# Side-chain swaps in a minibinder against an SRPBCC domain-containing protein

The target is an SRPBCC domain-containing protein from Cytophagales.

Target sequence: MKTTDDIEKRTLTITRTFDVPRALAWDAWTQPEHIAKWWGPKGMKVSIRKHDFREGGEWEYSMPMPNGQEFMSFGKYSRIVKPELIETSANFVPMTEGVTIVATFADKGDKTDFVFKVIHPTEAYCKQQEDMGFFNGWGSVFEGLSKYLLTLV

Starting binder sequence: SPEEELRELLREVEEELRFIFSVEAGEQAYLKLIIQAFLYDLKQRIRDFLERYEEYSEEERRRAVREWKREFREIKELVEILLRLVEEERR

In silico complex, binder last:
């Protein structure tokens, strides 16, 4: 039986404060036109293959690489509490598979406190993902998201 | 020898991985993340192969050298693209 301590040992967490209202940060995570702008490499056309934004709905994005390869990310929404929480299964093949993302958005007036948690299937996989550069990589992605969000204000 | 070639390749992959960690990618952060994953996976495969080196045939050893050198070159092409895109964004 899983416990809170067990889950924490296989969870990696990034926190950020975005200099935009929560509604904009939420929209960037939930509307396909925004996702297509920050989710993949700039200048490459991100294909939104599925985006059924509801509990039980599936999402699937194709991300072209400059060398012509396509990479897939996909998952299934398990919990949505608009505008503060999204929980989804997630796969970013082949980098990361079989994880659960919990994204939360806290209202701070004209700012948003964002928490990005990734729950891994095992402690060993969690450590492997950390060693692969989870914090450096996703940290950089959210720096890019912060800049993108500022273009919306 | 194939062993020496793999150990040199491993050093080069590790150096490239450290370099990529240092890159401020801006709006190209997702491309950086993918490159990191490719480099890390290649590093682990070379290390695992070297730990069990004596279990492989000479043909398997030479194939590993050939294939993984090619793979590293392909990853470095992505790194060059990343660096050009990052530089263009700073203008």
């Amino acid at each position: 039986m899983k416990t809170t301590d067990d889950i924490e040992k296989r969870t990696l967490t990034i926190t950020r404060t975005f200099d935009v209202p929560r509604a904009l940060a939420w929209d960037a995570w939930t509307q396909p036109e925004h996702i297509a702008k920050w989710w993949g490499p700039k200048g490459m056309k991100v294909s939104i293959r599925k985006h059924d934004f509801r509990e039980g709905g599936e999402w699937e994005y194709s991300m072209p690489m400059p060398n012509g390869q396509e990479f897939m990310s996909f998952g299934k929404y398990s919990r949505i509490v608009k505008p503060e929480l999204i929980e989804t299964s997630a796969n970013f093949v082949p980098m990361t598979e079989g994880v659960t993302i919990v994204a939360t958005f806290a209202d701070k007036g004209d700012k948003t406190d964002f928490v990005f948690k990734v729950i891994h299937p095992t402690e060993a996989y969690c450590k492997q993902q950390e060693d692969m550069g989870f914090f450096n990589g996703w940290g950089s992605v959210f720096e890019g998201l912060s800049k993108y969000l500022l273009t919306l204000v | 020898s194939p062993e020496e070639e793999l150990r040199e390749l491993l050093r080069e992959v590790e150096e490239e991985l450290r370099f990529i960690f240092s890159v401020e990618a801006g709006e190209q952060a997702y491309l950086k993340l993918i490159i990191q994953a490719f480099l890390y996976d290649l590093k682990q495969r070379i290390r695992d192969f070297l730990e069990r080196y004596e279990e492989y045939s000479e043909e398997e050893r030479r194939r590993a050298v050939r294939e993984w050198k090619r793979e590293f070159r392909e990853i470095k092409e992505l790194v060059e693209i990343l660096l050009r895109l990052v530089e263009e964004e700073r203008r």

Every structure and binding effect described here is computed, and none is measured.

Step 1. The swaps F21W/Y30F/I34V/L85R are made on the starting design, the first baseline. Binder Phe21, in helix 1, lies against target Gly133 and Asn136. In helix 2, Tyr30 touches target Trp39, Gly40 and Met63, and Ile34 touches target Met65 and Met95. Leu85, in helix 3, has no steady partner. The binder bearing these swaps is predicted to engage the target far more tightly, and it becomes the baseline. Phe30 keeps the tyrosine's partners and adds target Pro41, Trp138 and Val141, while Arg85 hydrogen-bonds to the backbone of target Lys42 and rests on Met44. Trp21 keeps a backbone hydrogen bond to target Asn136, and Val34 meets target Met65 and Phe71. A ring without a hydroxyl may suit this largely nonpolar pocket, and arginine has reach that leucine lacks, but no single swap can be credited.

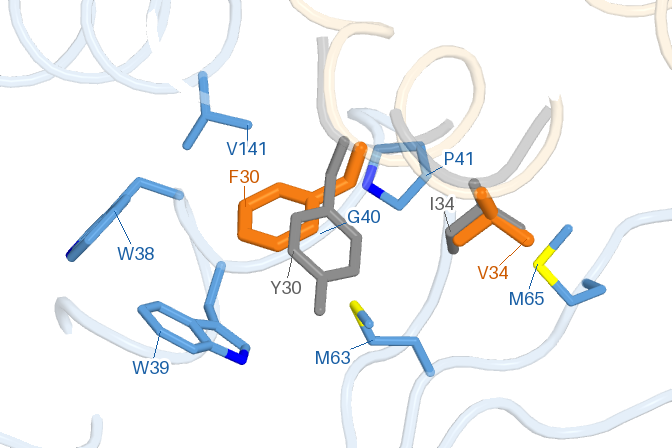
Y30F and I34V, with old side chains in gray, new ones in orange, and target residues including Trp39, Pro41, Met65 and Val141 in blue. Each close-up shows one of several predicted models, with close polar atoms joined by dashes; only those that persist from model to model count as bonds in the text.

Step 2. The swaps are Q28T/F30Y/Q36K/F38Y. Binder Gln28, in a loop, hydrogen-bonds to the backbone of target Lys42, and Gln36, in helix 2, to that of target Gly133. Phe30 fills its pocket, and Phe38, also in helix 2, grazes target Gln69. The prediction classes this mutant as strongly affinity-reducing, so the baseline stays. No reliable bound arrangement emerges, leaving no new contacts to inspect. Returning a hydroxyl to the nonpolar surroundings of position 30 is one possible cost.

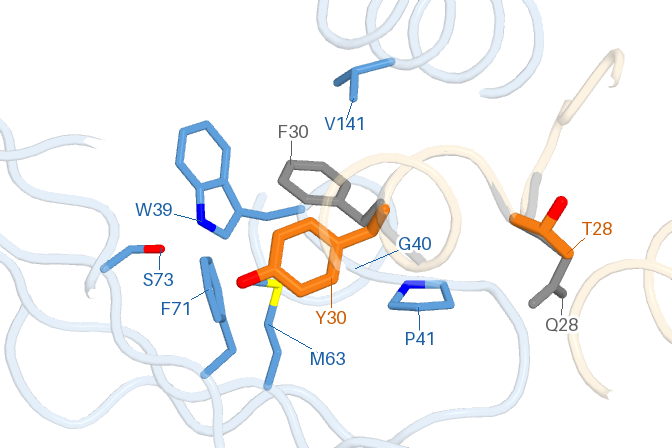
F30Y and Q28T, with the variant laid onto the earlier design's pose, near target Trp39, Pro41, Met63 and Phe71.

Step 3. Next comes V34K/Q36H/Y40R/I81M. Binder Val34 sits against target Met65 and Phe71, and Gln36 bonds to target Gly133. Tyr40, farther along helix 2, lies on target Gln128, Asp131 and Met132, and Ile81, in helix 3, on target Pro66. Applied to this binder, the set yields a much looser predicted binder and is dropped. The complex cannot be modelled with confidence. A likely liability is lysine at position 34, since burying a charge among nonpolar side chains strips it of water without compensation.

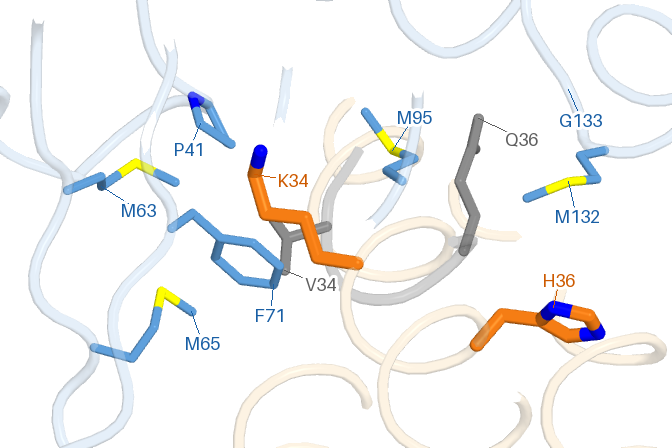
V34K and Q36H beside target Met65, Phe71, Met95, Met132 and Gly133.

Step 4. The set K32S/L33Y/Q36R/R85E alters binder Lys32, which hydrogen-bonds to target Asn136 and Ser140, and its helix 2 neighbor Leu33, which touches target Met95, Gly137 and Trp138. Gln36 and Arg85 both bond to the target's backbone. Under these swaps, predicted affinity holds about steady, and the baseline is retained. The binder shifts, Ser32 and Glu85 have no lasting partners, and Trp21 lets go of target Asn136. In exchange, Tyr33 spreads over target Met95, Met132 and Phe134 and hydrogen-bonds to Gln129, while Arg36 bonds to the backbone of target Met132. The gains and losses plausibly cancel.

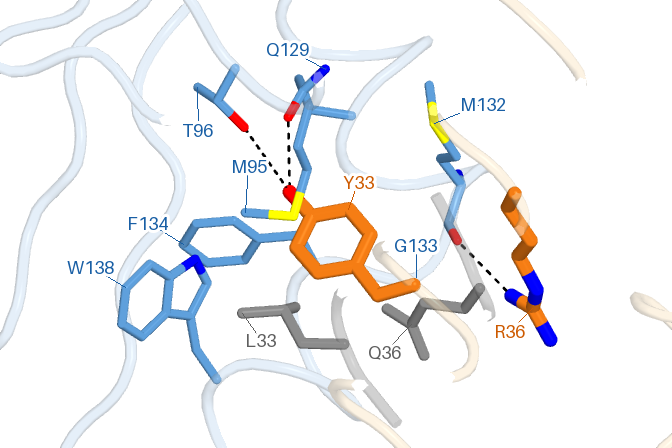
L33Y and Q36R with target Met95, Gln129, Met132 and Phe134.

Step 5. The swaps are V34A/Q36R/F38R/L78Y. Binder Val34 touches target Met65 and Phe71, Gln36 bonds to target Gly133, Phe38 grazes target Gln69, and Leu78, in helix 3, rests on the target loop at Pro66 and Asn67. The prediction: a far worse binder, which is not kept. Arg38 and Tyr78 both hydrogen-bond to target Gln69, but Ala34 no longer reaches target Met65, and binder Ala29 and Leu31 lose target Val141 and Pro66, respectively. The new polar contacts apparently fail to repay the lost nonpolar packing.

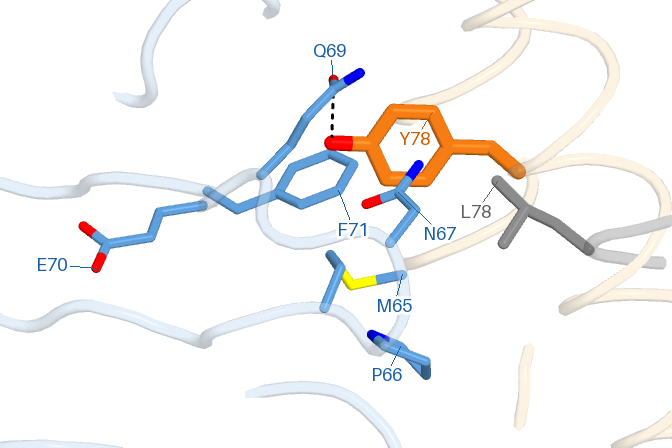
L78Y with target Met65, Pro66, Asn67, Gln69 and Phe71.

Step 6. Q36L/L78M/I81A/E89Q replaces binder Gln36, bonded to target Gly133, and three residues of helix 3. Leu78 touches target Pro66 and Asn67, Ile81 touches the same proline, and Glu89 just brushes target Lys42. The resulting binder is expected to engage the target far less tightly than the baseline does, and is set aside. Leu36 only skims the surface, Met78 keeps target Asn67 alone, and Ala81 still meets target Pro66. The lost hydrogen bond and thinner cover over the proline may both contribute.

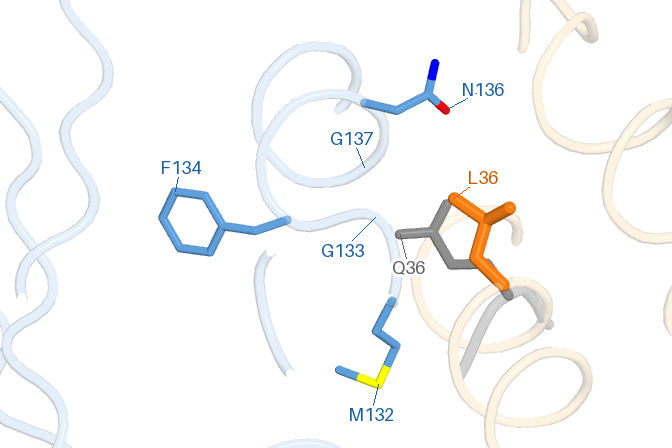
Q36L near target Met132, Gly133, Asn136 and Gly137.

Step 7. A single swap, F38W, enlarges binder Phe38, which makes only glancing contact with target Gln69. This mutant is computed to be strongly affinity-reducing, and the baseline stands. No trustworthy pose is found, so contacts cannot explain the loss. The larger indole ring may not fit here, which suggests that a lightly engaged position need not have room to spare.

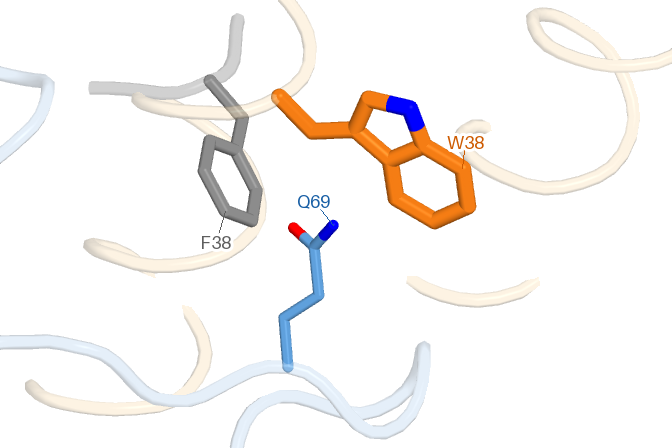
F38W beside target Gln69.

Step 8. The swaps are F30L/L33F/Q36G/I81F. Binder Phe30 occupies the pocket around target Pro41, Trp138 and Val141, and Leu33 touches target Met95, Gly137 and Trp138. Gln36 bonds to target Gly133, and Ile81 meets target Pro66. Together they yield a binder predicted to be roughly equivalent to the baseline, which stays. In a shifted pose, Leu30 holds part of the pocket, Phe33 reaches target Met132 and Phe134, and Phe81 adds target Met44. Binder Glu27 gains a salt bridge to target Lys147, while positions 21 and 36 lose their hydrogen bonds. The added aromatic surface may offset the smaller side chain at position 30.

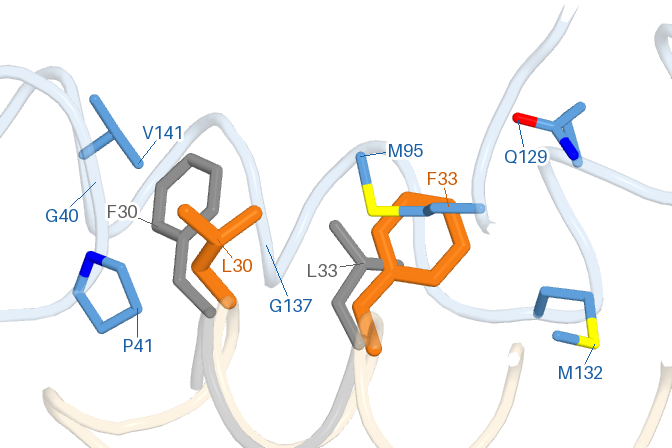
F30L and L33F, with the old binder laid onto the new pose, among target Pro41, Met95, Met132 and Val141.

Step 9. Y40R is now made alone, replacing the binder tyrosine that lies on target Gln128, Asp131 and Met132. Under Y40R, predicted affinity goes up, and this design becomes the baseline. Arg40 touches only target Gln128, and the binder resettles: Glu27 pairs with target Lys147, Ala29 meets target Asn136 as Trp21 leaves it, and Phe30 adds target Phe71. A long, flexible side chain may permit better seating, although similar shifts bring no net gain in steps 4 and 8. The result also suggests that the loss in step 3 comes from the accompanying swaps.

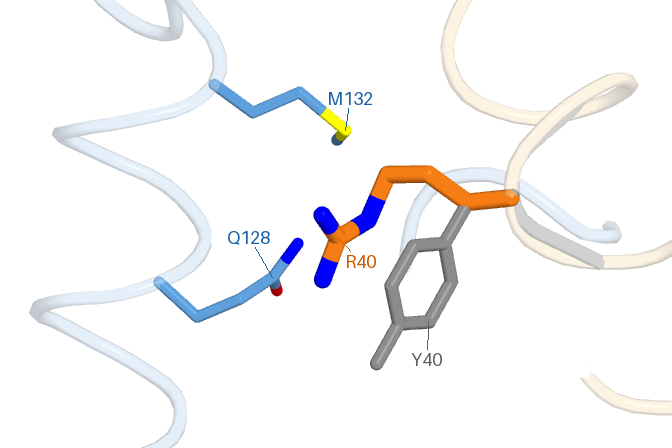
Y40R, with the old binder laid onto the new pose, beside target Gln128 and Met132.

Step 10. E74Q removes the charge from binder Glu74, in helix 3, whose backbone hydrogen-bonds to target Asn67. The computed result: a worse binder, so glutamate stays. Gln74 keeps the backbone bond, but binder Leu78 loses target Pro66. The glutamate may help position helix 3 against this target loop, though the contacts do not show how.

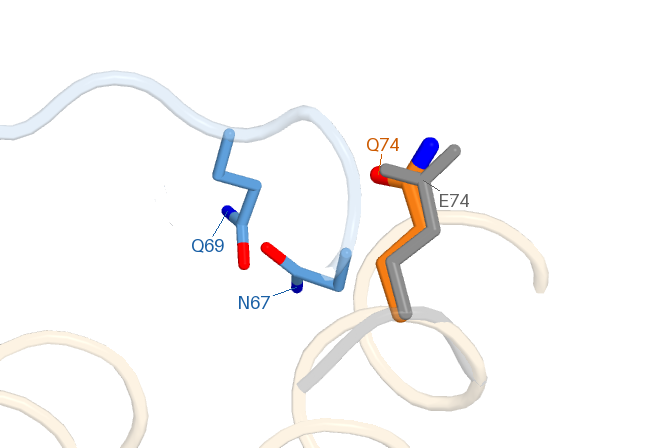
E74Q with target Asn67 and Gln69.

Step 11. The swaps are A29Q/L31N/E74H/R85F. Early in helix 2, binder Ala29 touches target Asn136 and Leu31 touches target Met44. Glu74 bonds to target Asn67, and Arg85 to the backbone of target Lys42. The binder bearing them is predicted to engage the target far less tightly than the baseline does, and is discarded. Its placement is too uncertain to read. Crowding at position 29, polarity at 31 and the loss of a hydrogen-bond donor at 85 are all candidate causes.

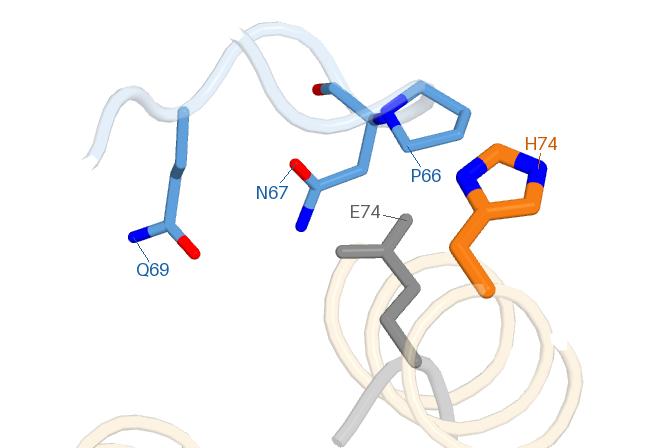
E74H near target Pro66, Asn67 and Gln69.

Step 12. R40V puts a short, branched side chain in place of binder Arg40, which rests on target Gln128. The mutant is classed as affinity-reducing in the prediction, and arginine is retained. Val40 loses that contact and scarcely reaches target Met132. It is probably too short to span the gap, and valine also favors helices less than arginine does.

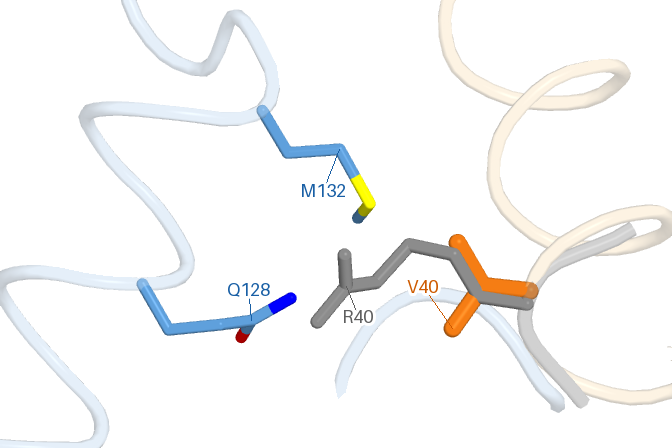
R40V beside target Gln128 and Met132.

Step 13. F38W returns on the present baseline, where binder Phe38 nestles among target Met65, Gln69 and Pro94. Applied here, it yields a much looser predicted binder and is rejected. The tryptophan keeps target Gln69 and Pro94 but loses Met65. Elsewhere, binder Phe30 loses target Gly40 and Trp138, and Arg40 trades target Gln128 for Met132. The bulkier ring seems to nudge helix 2 out of its seat, consistent with step 7.

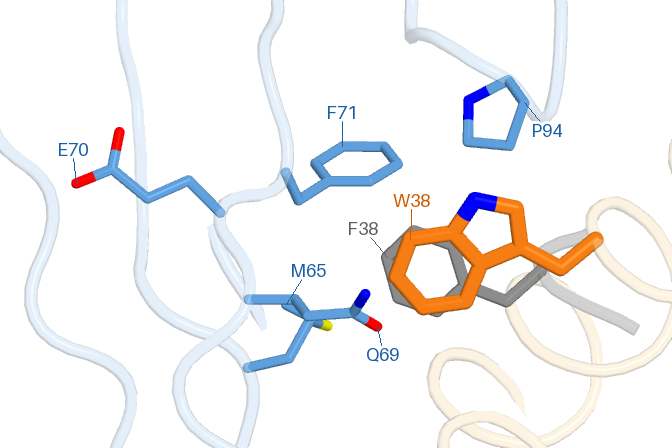
F38W among target Met65, Gln69, Phe71 and Pro94.

Step 14. The swaps are V34Y/R40W/I75Y/L78T. Binder Val34 touches target Phe71, and Arg40 touches target Gln128. In helix 3, Ile75 skims target Asn67 and Gln69, and Leu78 covers target Met65, Pro66 and Asn67. Under this set, predicted affinity goes down, and the baseline is unchanged. The pose moves, with Tyr34 adding target Met65 and Trp40 adding target Asp131 and Met132. However, Thr78 hardly reaches the target loop, and binder Phe30 loses target Met95. The large rings may gain local contact at the expense of overall fit.

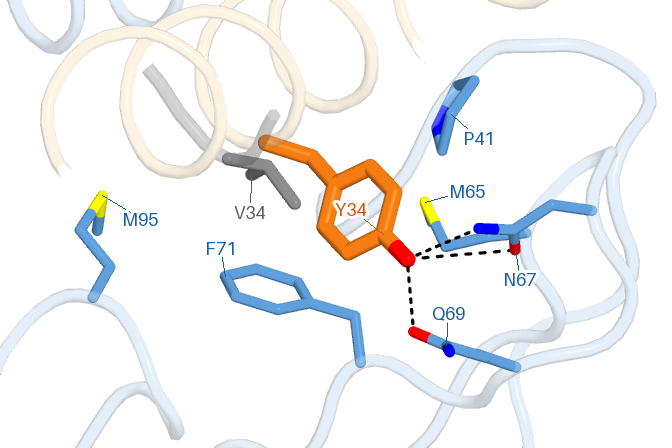
V34Y with target Pro41, Met65, Phe71 and Met95.

Step 15. The swaps are F30N/A37G/F38L/L78V. Binder Phe30 contacts target Pro41, Phe71, Met95, Trp138 and Val141, among others, and Ala37, in helix 2, meets target Pro94 and Met95. Phe38 and Leu78 both touch target Met65 and nearby residues. The prediction: a far worse binder, which goes no further. No dependable complex is modelled. These swaps probably remove too much nonpolar surface, and glycine may also loosen helix 2.

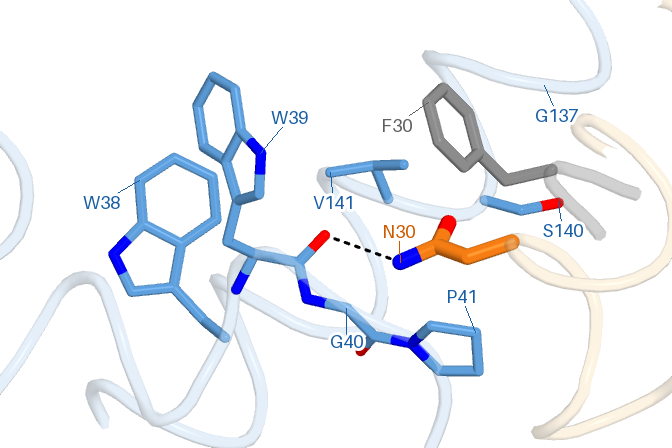
F30N among target Gly40, Pro41, Gly137, Ser140 and Val141.

Step 16. The swaps are I20V/W21R/V34I/A37S. Binder Ile20 and Trp21, in helix 1, have no steady partners in this pose. Val34 touches target Phe71, and Ala37 touches target Pro94 and Met95. The binder bearing these swaps is predicted to engage the target more tightly than the baseline does, and replaces it. Ile34 adds target Pro41, Ser37 keeps the alanine's partners, and Val20 and Arg21 remain unengaged. Isoleucine's extra carbon may fill a small gap, though its effect is not isolated. Its return also cautions against crediting I34V for the gain in step 1.

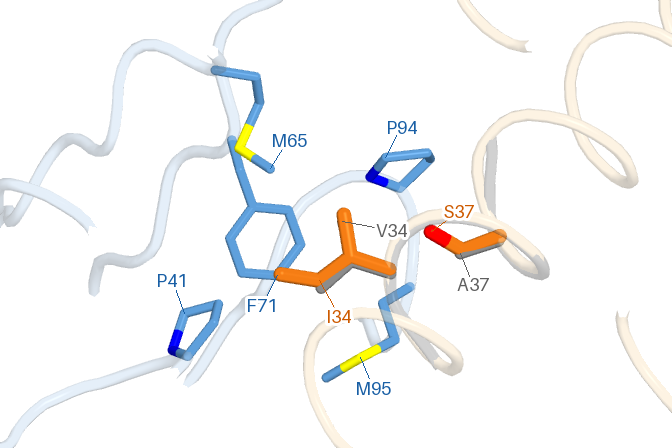
V34I and A37S with target Pro41, Phe71, Pro94 and Met95.

The best design is that of step 16, which also carries forward steps 1 and 9. Its net changes are I20V/F21R/Y30F/A37S/Y40R/L85R. It is predicted to bind far better than the starting design, with a confidently modelled interface.

Final binder sequence: SPEEELRELLREVEEELRFVRSVEAGEQAFLKLIIQSFLRDLKQRIRDFLERYEEYSEEERRRAVREWKREFREIKELVEILLRRVEEERR

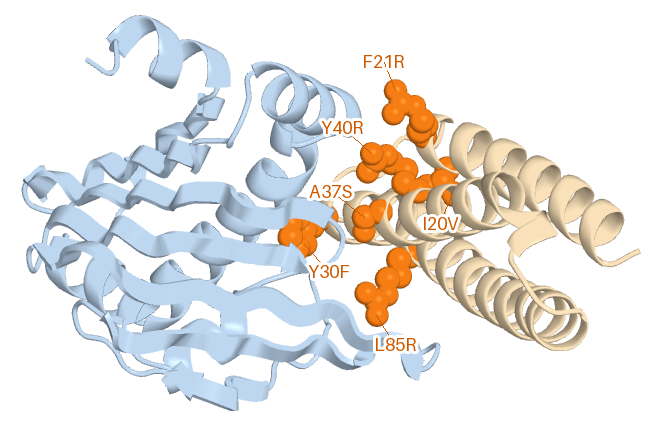
The whole final complex, with the target in pale blue, the binder in pale orange, and side chains that differ from the start as orange spheres.

The predictions favor a binder whose helix 2 lays closely fitted nonpolar side chains on the target. Phenylalanine at position 30 is central, sitting among target Pro41, Phe71, Met95, Trp138 and Val141, although leucine is tolerated alongside other swaps. Around it belong leucine or an aromatic ring at 33, isoleucine or valine at 34, a small alanine or serine at 37, and phenylalanine at 38. From helix 3, binder Leu78 and Ile81 cover the target loop at Pro66.

Around this core, the predictions favor long polar side chains. Arginine does better than tyrosine or valine at binder position 40, and glutamate better than glutamine at 74. Binder Gln36 and Arg85 bond to the target's backbone, Glu27 pairs with target Lys42 and Lys147, and Glu89 also pairs with target Lys42. The clearest thing to avoid is tryptophan at binder position 38. On the weaker evidence of combined swaps, the predictions also disfavor polar groups at 30, a charged, tiny or bulky residue at 34, and shorter side chains at 78 and 81.